# Redesigning a minibinder for the Smg homolog

A tryptophan sits among the leucines, methionines and phenylalanines of the binding site on our target, the Protein Smg homolog from *Alteromonas mediterranea*. The starting binder is a three-helix protein of 65 residues.

Target sequence: MFDILMYLFENFIHSETEIRVDQDELTEELVRAGFHHDEIYKALAWLEKLAALQETDIKPYFCKGISTSLSRIYTHEEQMRLDVECRGFLMFLEQVNVLDASTREMVIDRVMEIDSSEFCLEDLKWVVLMVLFNVPGKEKAYAQMEDLLFEEPDGILH

Starting binder: RRSFFSALRAAEGDSAGAMIALFLLQLLYVYIKYKSSGRLSRELVRRMKHLARRMRRFEERRRAQ

The predicted pose of the binder on its target:
Amino acid sequence: MFDILMYLFENFIHSETEIRVDQDELTEELVRAGFHHDEIYKALAWLEKLAALQETDIKPYFCKGISTSLSRIYTHEEQMRLDVECRGFLMFLEQVNVLDASTREMVIDRVMEIDSSEFCLEDLKWVVLMVLFNVPGKEKAYAQMEDLLFEEPDGILH
Amino acid sequence: RRSFFSALRAAEGDSAGAMIALFLLQLLYVYIKYKSSGRLSRELVRRMKHLARRMRRFEERRRAQ
């Protein structure tokens, strides 16, 4: 799957021919790779919500969590998905100013929409990176997470 | 019923492979959407190209383990 997606990306981003590229062509390549239409449409809906979080949806998710309180309170459903290790990691990222209350809530929102019975700390790190990629003005925080995830040279900021 | 994430994890062999493939799919989706709406800036393209190169190197290292 990764190689197919990378091939498509390289062709799209470096195309000297202005071949129109659309979602239908992407969907057909995913079907050709063995995914069902309903799986693909759910994934694309999840990605669409990710791309849109920074616009109008941010204000409704601006929880009372301009809370100067020490920690965020998680619901039962949230605790079932985000274990103690995950919740501790989110707290750590806020302490070091990688996340703020707004971006933390975006991360939690996206995690709760992942349709999977298994979710761990390593998955969470990738979701954080994906959220920060889409938020304007978070380039420094994004770069810090990018370096952490891709395990670049020694001396990164742990 | 199998989710897309579960199917991707099965195809890539582990969770890290699934997540980086999902992120690459996000890049493709953003590219298509922004190109069609005329919002695709040179800065965004540069960021995407840089990220794609890091993804390829990460995937090569992961497979070599």

All structures and binding outcomes here are computed, not measured. Each design makes substitutions in the best binder so far, the incumbent.

## Design 1: tyrosine in place of Leu28

In simulations of the complex, the Tyr28 variant is predicted to bind about as favorably as the incumbent. From the binder's second helix, both side chains touch target Leu8, Phe9, Phe12 and Leu26, though tyrosine loses target Leu5. This greasy patch seems to accept a ring without rewarding it. Leu28 stays.

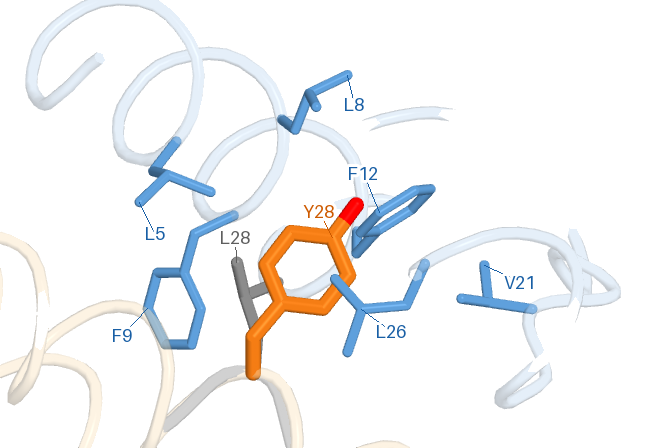
Tyrosine (orange) in place of Leu28 (gray), with target residues including Phe9, Phe12 and Leu26 in blue. These views use one predicted model apiece and draw its polar contacts as dashes; the description keeps to bonds found in a majority of the models.

## Design 2: glutamate in place of Ala11, histidine in place of Gln26, arginine in place of His50

This variant is predicted to bind more strongly than the incumbent. In the second helix, His26 keeps target Leu47 and Leu50, trades Met130 for Ala51, and hydrogen-bonds to Asn134. In the third, Arg50 turns a glancing contact with target Glu146 into a salt bridge, while first-helix Glu11 only grazes the target. The new polar pairings may help, but no substitution is tested alone. All three carry forward.

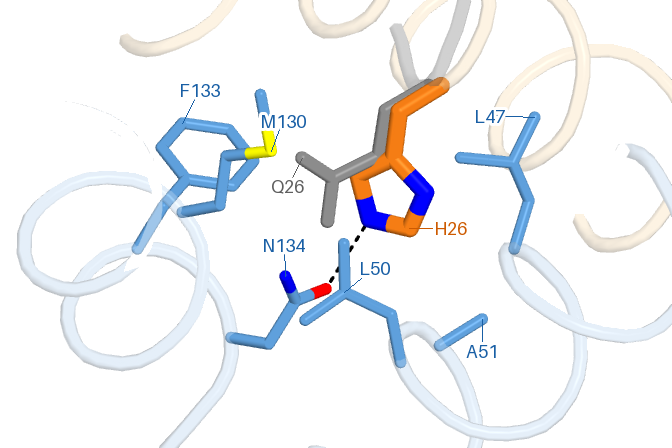
Histidine in place of Gln26, with target Leu47, Leu50 and Asn134.

## Design 3: proline in place of Arg2

The computed consequence of Pro2 is a gain in binding. In the binder's opening loop, Arg2 forms a salt bridge with target Glu39 and a hydrogen bond to the Gly34 backbone; proline merely brushes Glu39. The contacts do not explain the gain, though proline may usefully stiffen the loop. Pro2 is kept.

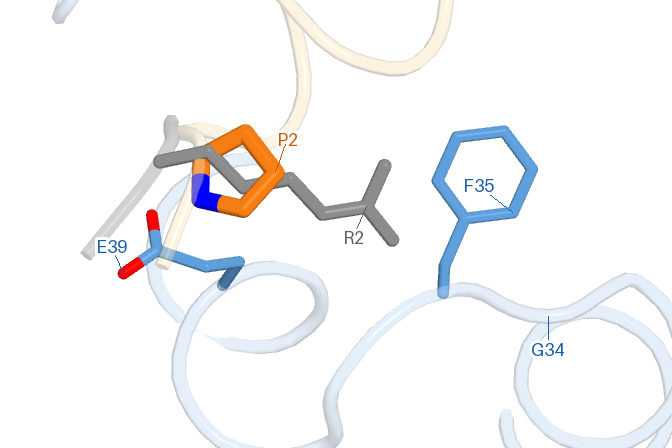
Proline in place of Arg2, with target Gly34, Phe35 and Glu39.

## Design 4: arginine in place of Val45

Modelled with the target, the Arg45 variant binds about as favorably as the incumbent. This third-helix position still touches target Ile13, adding hydrogen bonds to that residue's backbone and to target Ser15. Competition from water may leave such bonds worth little. Val45 stays.

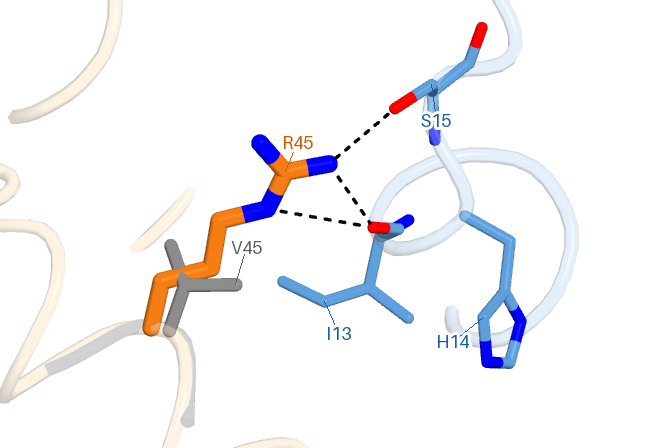
Arginine in place of Val45, with target Ile13, His14 and Ser15.

## Design 5: leucine in place of Ile20 and Val30, isoleucine in place of Lys49

This variant is expected to bind about as strongly as the incumbent. Leu20 preserves contact with target Phe2 and Trp126, and the longer Leu30 settles against target Ala51 and Phe133. Ile49 keeps target Ile13 but loses His14. Small gains and losses may cancel, and none of the substitutions is kept.

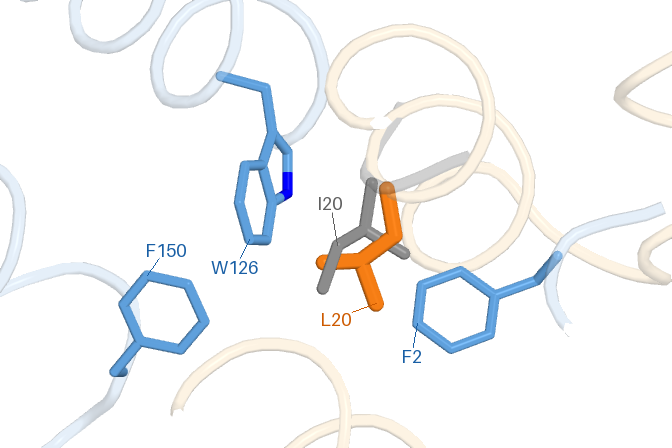
Leucine in place of Ile20, with target Phe2, Trp126 and Phe150.

## Design 6: histidine in place of Phe5

For His5, the predicted result is a loss in binding. Both rings lie against target Ser116 from the binder's first helix, and histidine adds a hydrogen bond to it. Nearby, however, binder Phe4 loses target Ile40 and binder Leu8 loses target Phe35. A more polar ring may seat this helix less well, so Phe5 stays.

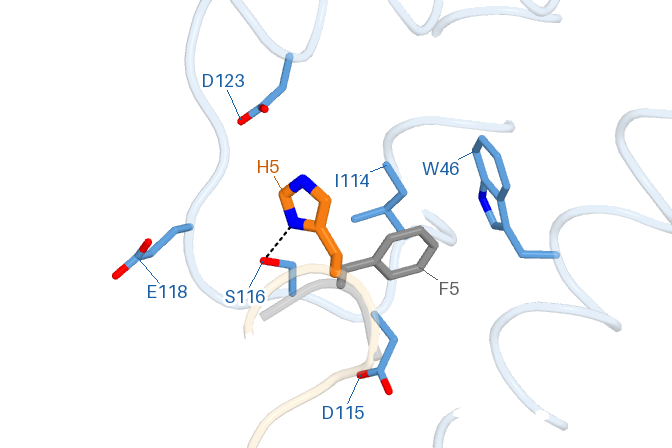
Histidine in place of Phe5, with target Trp46, Ile114 and Ser116.

## Design 7: serine in place of Arg1, aspartate in place of Ser6, valine in place of Ala16

In simulations, this variant is predicted to bind slightly more favorably than the incumbent. Where Ser6 hardly reaches the target, Asp6 hydrogen-bonds to target Ser116 and Ser117, whose hydroxyls suit a carboxylate. Val16 makes firmer contact with target Trp126. Ser1 gives up salt bridges to target Asp38 and Glu39, perhaps offsetting some benefit. All three carry forward, their separate contributions unknown.

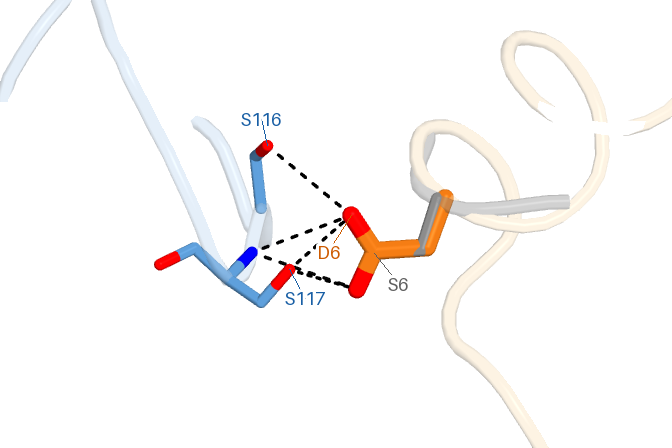
Aspartate in place of Ser6, with target Ser116 and Ser117.

## Design 8: tyrosine in place of Lys35

The Tyr35 variant is predicted to bind about as strongly as the incumbent. Late in the second helix, lysine has no steady partner, whereas tyrosine reaches target Ile19. Other contacts slip, including binder Leu28 against target Phe12, which may balance the addition. Lys35 stays.

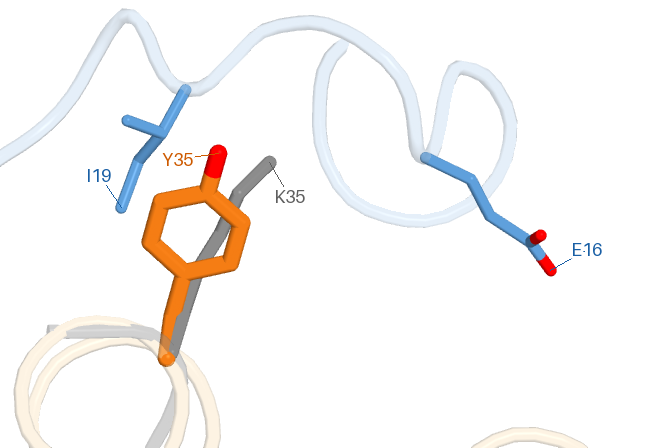
Tyrosine in place of Lys35, with target Glu16 and Ile19.

## Design 9: threonine in place of Leu8, tryptophan in place of Arg54, tyrosine in place of Arg56

The modelled consequence of this trio is a loss in binding. Trp54 spreads onto target Trp126, Leu129 and Leu149, and Tyr56 moves from target Met6 to Phe2. But the third helix forfeits the arginines' salt bridges to target Glu146, Asp147 and Glu10, and the smaller Thr8 loses target Phe35. Aromatic bulk may be a poor exchange for charge pairing, although threonine could also be responsible. The incumbent stands.

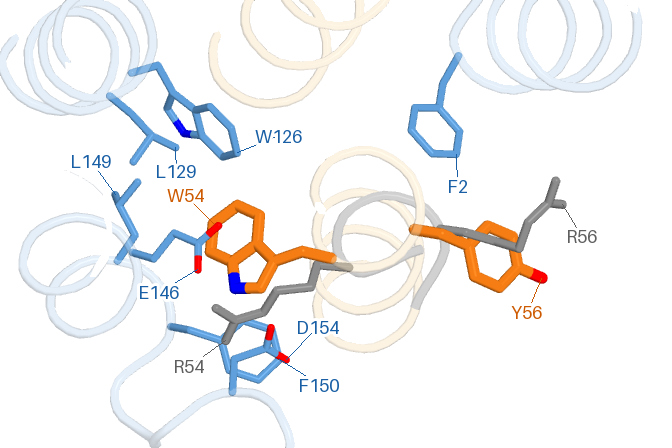
Tryptophan in place of Arg54 and tyrosine in place of Arg56, with target Phe2, Trp126, Glu146 and Phe150.

## Design 10: phenylalanine in place of Arg47, valine in place of Arg56 and Glu59

In complex with the target, this third-helix variant is predicted to bind less favorably than the incumbent. Phe47 gains target Tyr142 but cannot donate arginine's hydrogen bond to the target's Phe133 backbone. Val56 keeps target Met6 without the Glu10 salt bridge, and Val59 still touches target Phe2. Lost polar pairings are again a plausible cause. Nothing is kept.

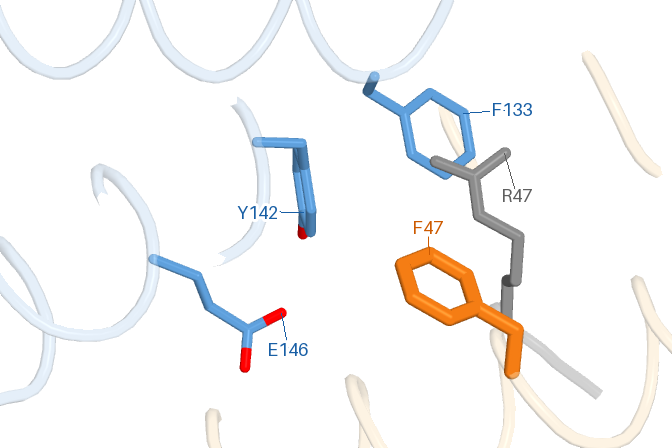
Phenylalanine in place of Arg47, with target Phe133, Tyr142 and Glu146.

## Design 11: alanine in place of Pro2, threonine in place of Phe5, valine in place of Met48

This variant is expected to bind slightly less strongly than the incumbent. Ala2 rests against target Glu39, and Val48 retains target Phe9. Thr5 keeps target Ser116 but loses Ile114. That fits a preference for a large nonpolar residue at position 5, though removing the proline may matter too. The incumbent is unchanged.

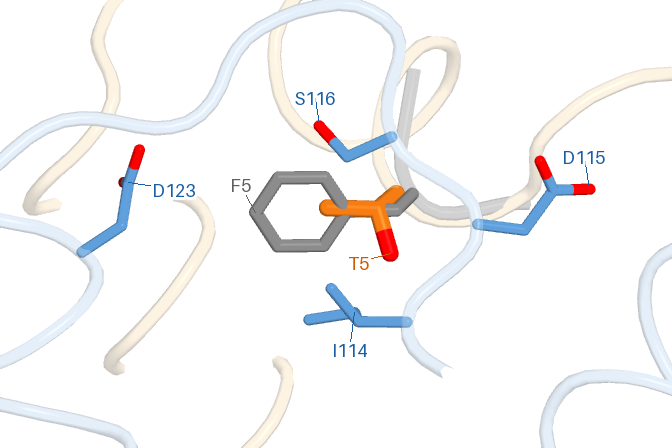
Threonine in place of Phe5, with target Ile114, Asp115 and Ser116.

## Design 12: isoleucine in place of Leu28

For Ile28, the computed result is essentially no difference in binding. It keeps target Leu5, Phe9 and Phe12 and exchanges target Leu8 for Leu26. As with tyrosine, the patch appears tolerant of different hydrophobic shapes. Leu28 stays.

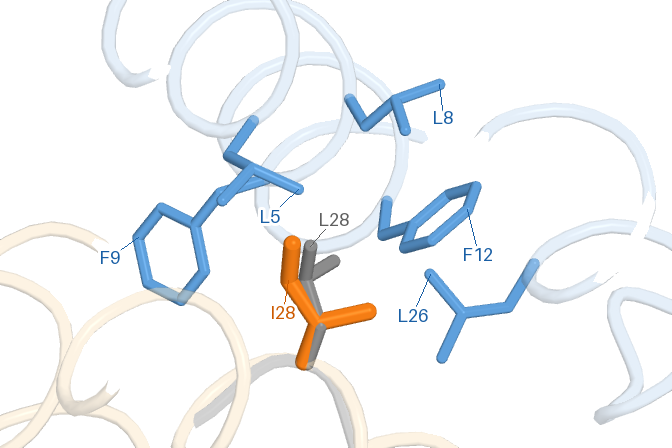
Isoleucine in place of Leu28, with target Leu5, Phe9, Phe12 and Leu26.

## Design 13: histidine in place of Phe4, valine in place of Phe23, asparagine in place of Tyr29

Modelled with the target, this variant is expected to bind far less favorably than the incumbent. In the first helix, Phe4 nestles among target Leu30, Phe35, Glu39, Ile40 and Ala43; histidine keeps only Ala43 and shifts toward Lys42 and Trp46. In the second, Val23 gains target Trp126 but loses Leu129 and Phe133. Asn29 leaves target Leu47 and a hydrogen bond with Glu48 for Gln23 and Leu44.

Shrinking three aromatic side chains probably undermines packing in several places, but the blame cannot be divided. None is kept.

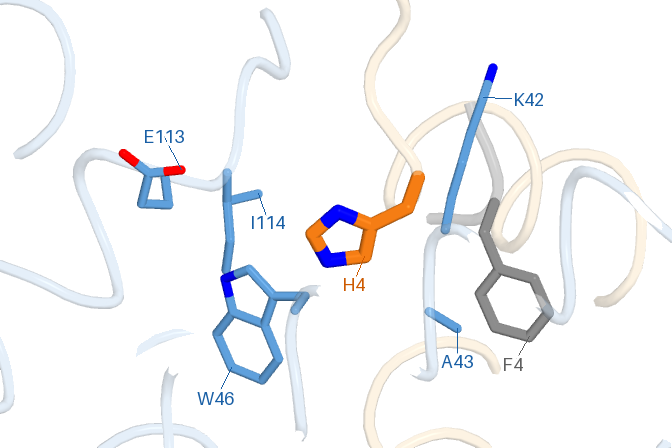
Histidine in place of Phe4, with the old binder overlaid on the new pose beside target Lys42, Ala43 and Trp46.

## Design 14: arginine in place of Ser3, valine in place of Leu25, threonine in place of Tyr29

This variant is predicted to bind slightly less strongly than the incumbent. Arg3 shifts a hydrogen bond from the backbone of target Asp115 to that of Ser116 and approaches the like charge of target Arg81. Val25 loses target Leu26 and Leu30, while Thr29 loses target Leu47 and Glu48. Repulsion and thinner packing could both contribute. The mild decline suggests that losing Tyr29 does not alone explain design 13. The incumbent stands.

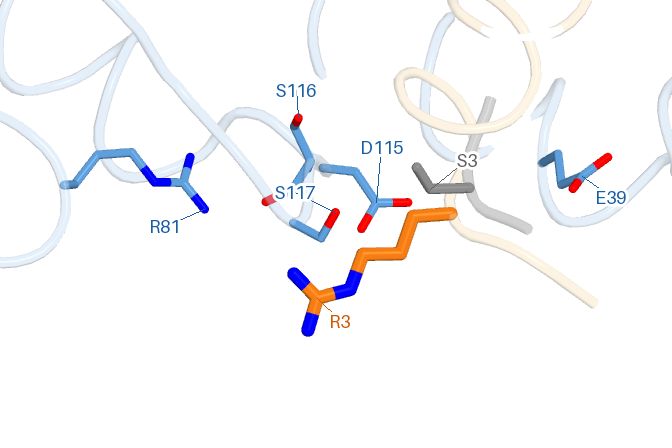
Arginine in place of Ser3, with target Arg81, Asp115 and Ser116.

## Design 15: methionine in place of Phe23

The computed consequence of Met23 is a loss in binding. It retains target Leu129 and Met130 but loses Phe133, as valine does, and binder His26 loses its packing against target Asn134. Methionine is hydrophobic too, so the ring's shape or its contact with another aromatic probably matters. Phe23 stays.

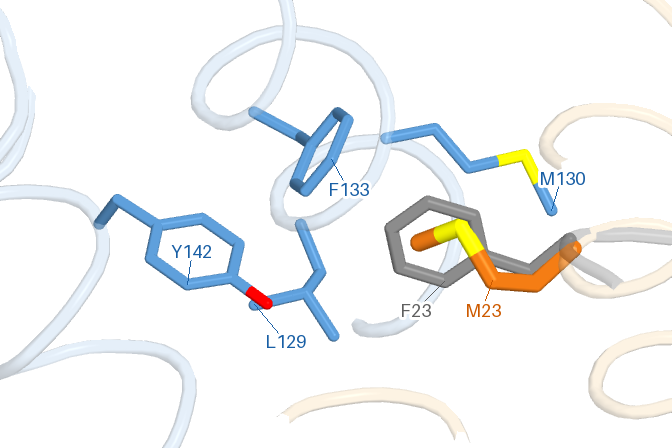
Methionine in place of Phe23, with target Leu129, Met130 and Phe133.

## The resulting binder

Design 7 is the overall best, with a confidently modelled interface and predicted binding far better than the starting binder's. It carries Ser1, Pro2, Asp6, Glu11, Val16, His26 and Arg50.

Final sequence: SPSFFDALRAEEGDSVGAMIALFLLHLLYVYIKYKSSGRLSRELVRRMKRLARRMRRFEERRRAQ

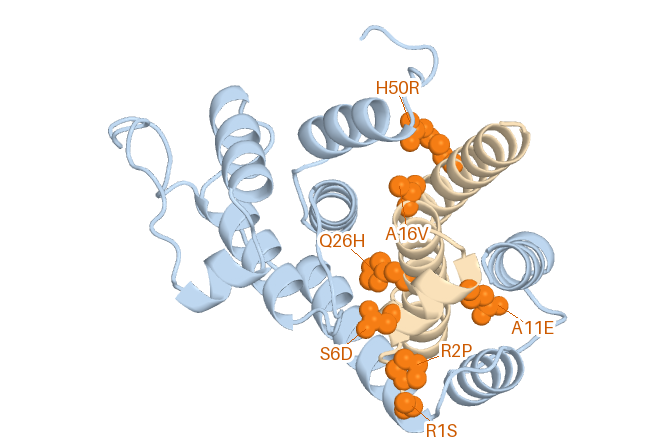
The final complex, with the target pale blue, the binder pale orange and substituted side chains as orange spheres.

## What this target wants

The predictions favor a hydrophobic central helix, with binder Leu24, Leu25, Leu27 and Leu28 covering the patch around target Leu5 and Phe9. Position 28 also accepts isoleucine or tyrosine. Single substitutions give the clearest preferences: phenylalanine at binder position 23 against target Phe133, phenylalanine at 5 beside target Ile114 and Ser116, and proline at 2.

Grouped substitutions lend less certain support to keeping Phe4, Leu25 and Tyr29 on the binder. They also favor matched polar partners: binder Asp6 with target Ser116 and Ser117, binder His26 with target Asn134, and third-helix arginines with target Glu10, Glu146, Asp147 and the Phe133 backbone.

The predictions discourage making the binder's interface phenylalanines smaller or more polar, or exchanging paired arginines for hydrophobic residues. Extra contacts alone, as at binder positions 35 and 45, bring no clear predicted gain.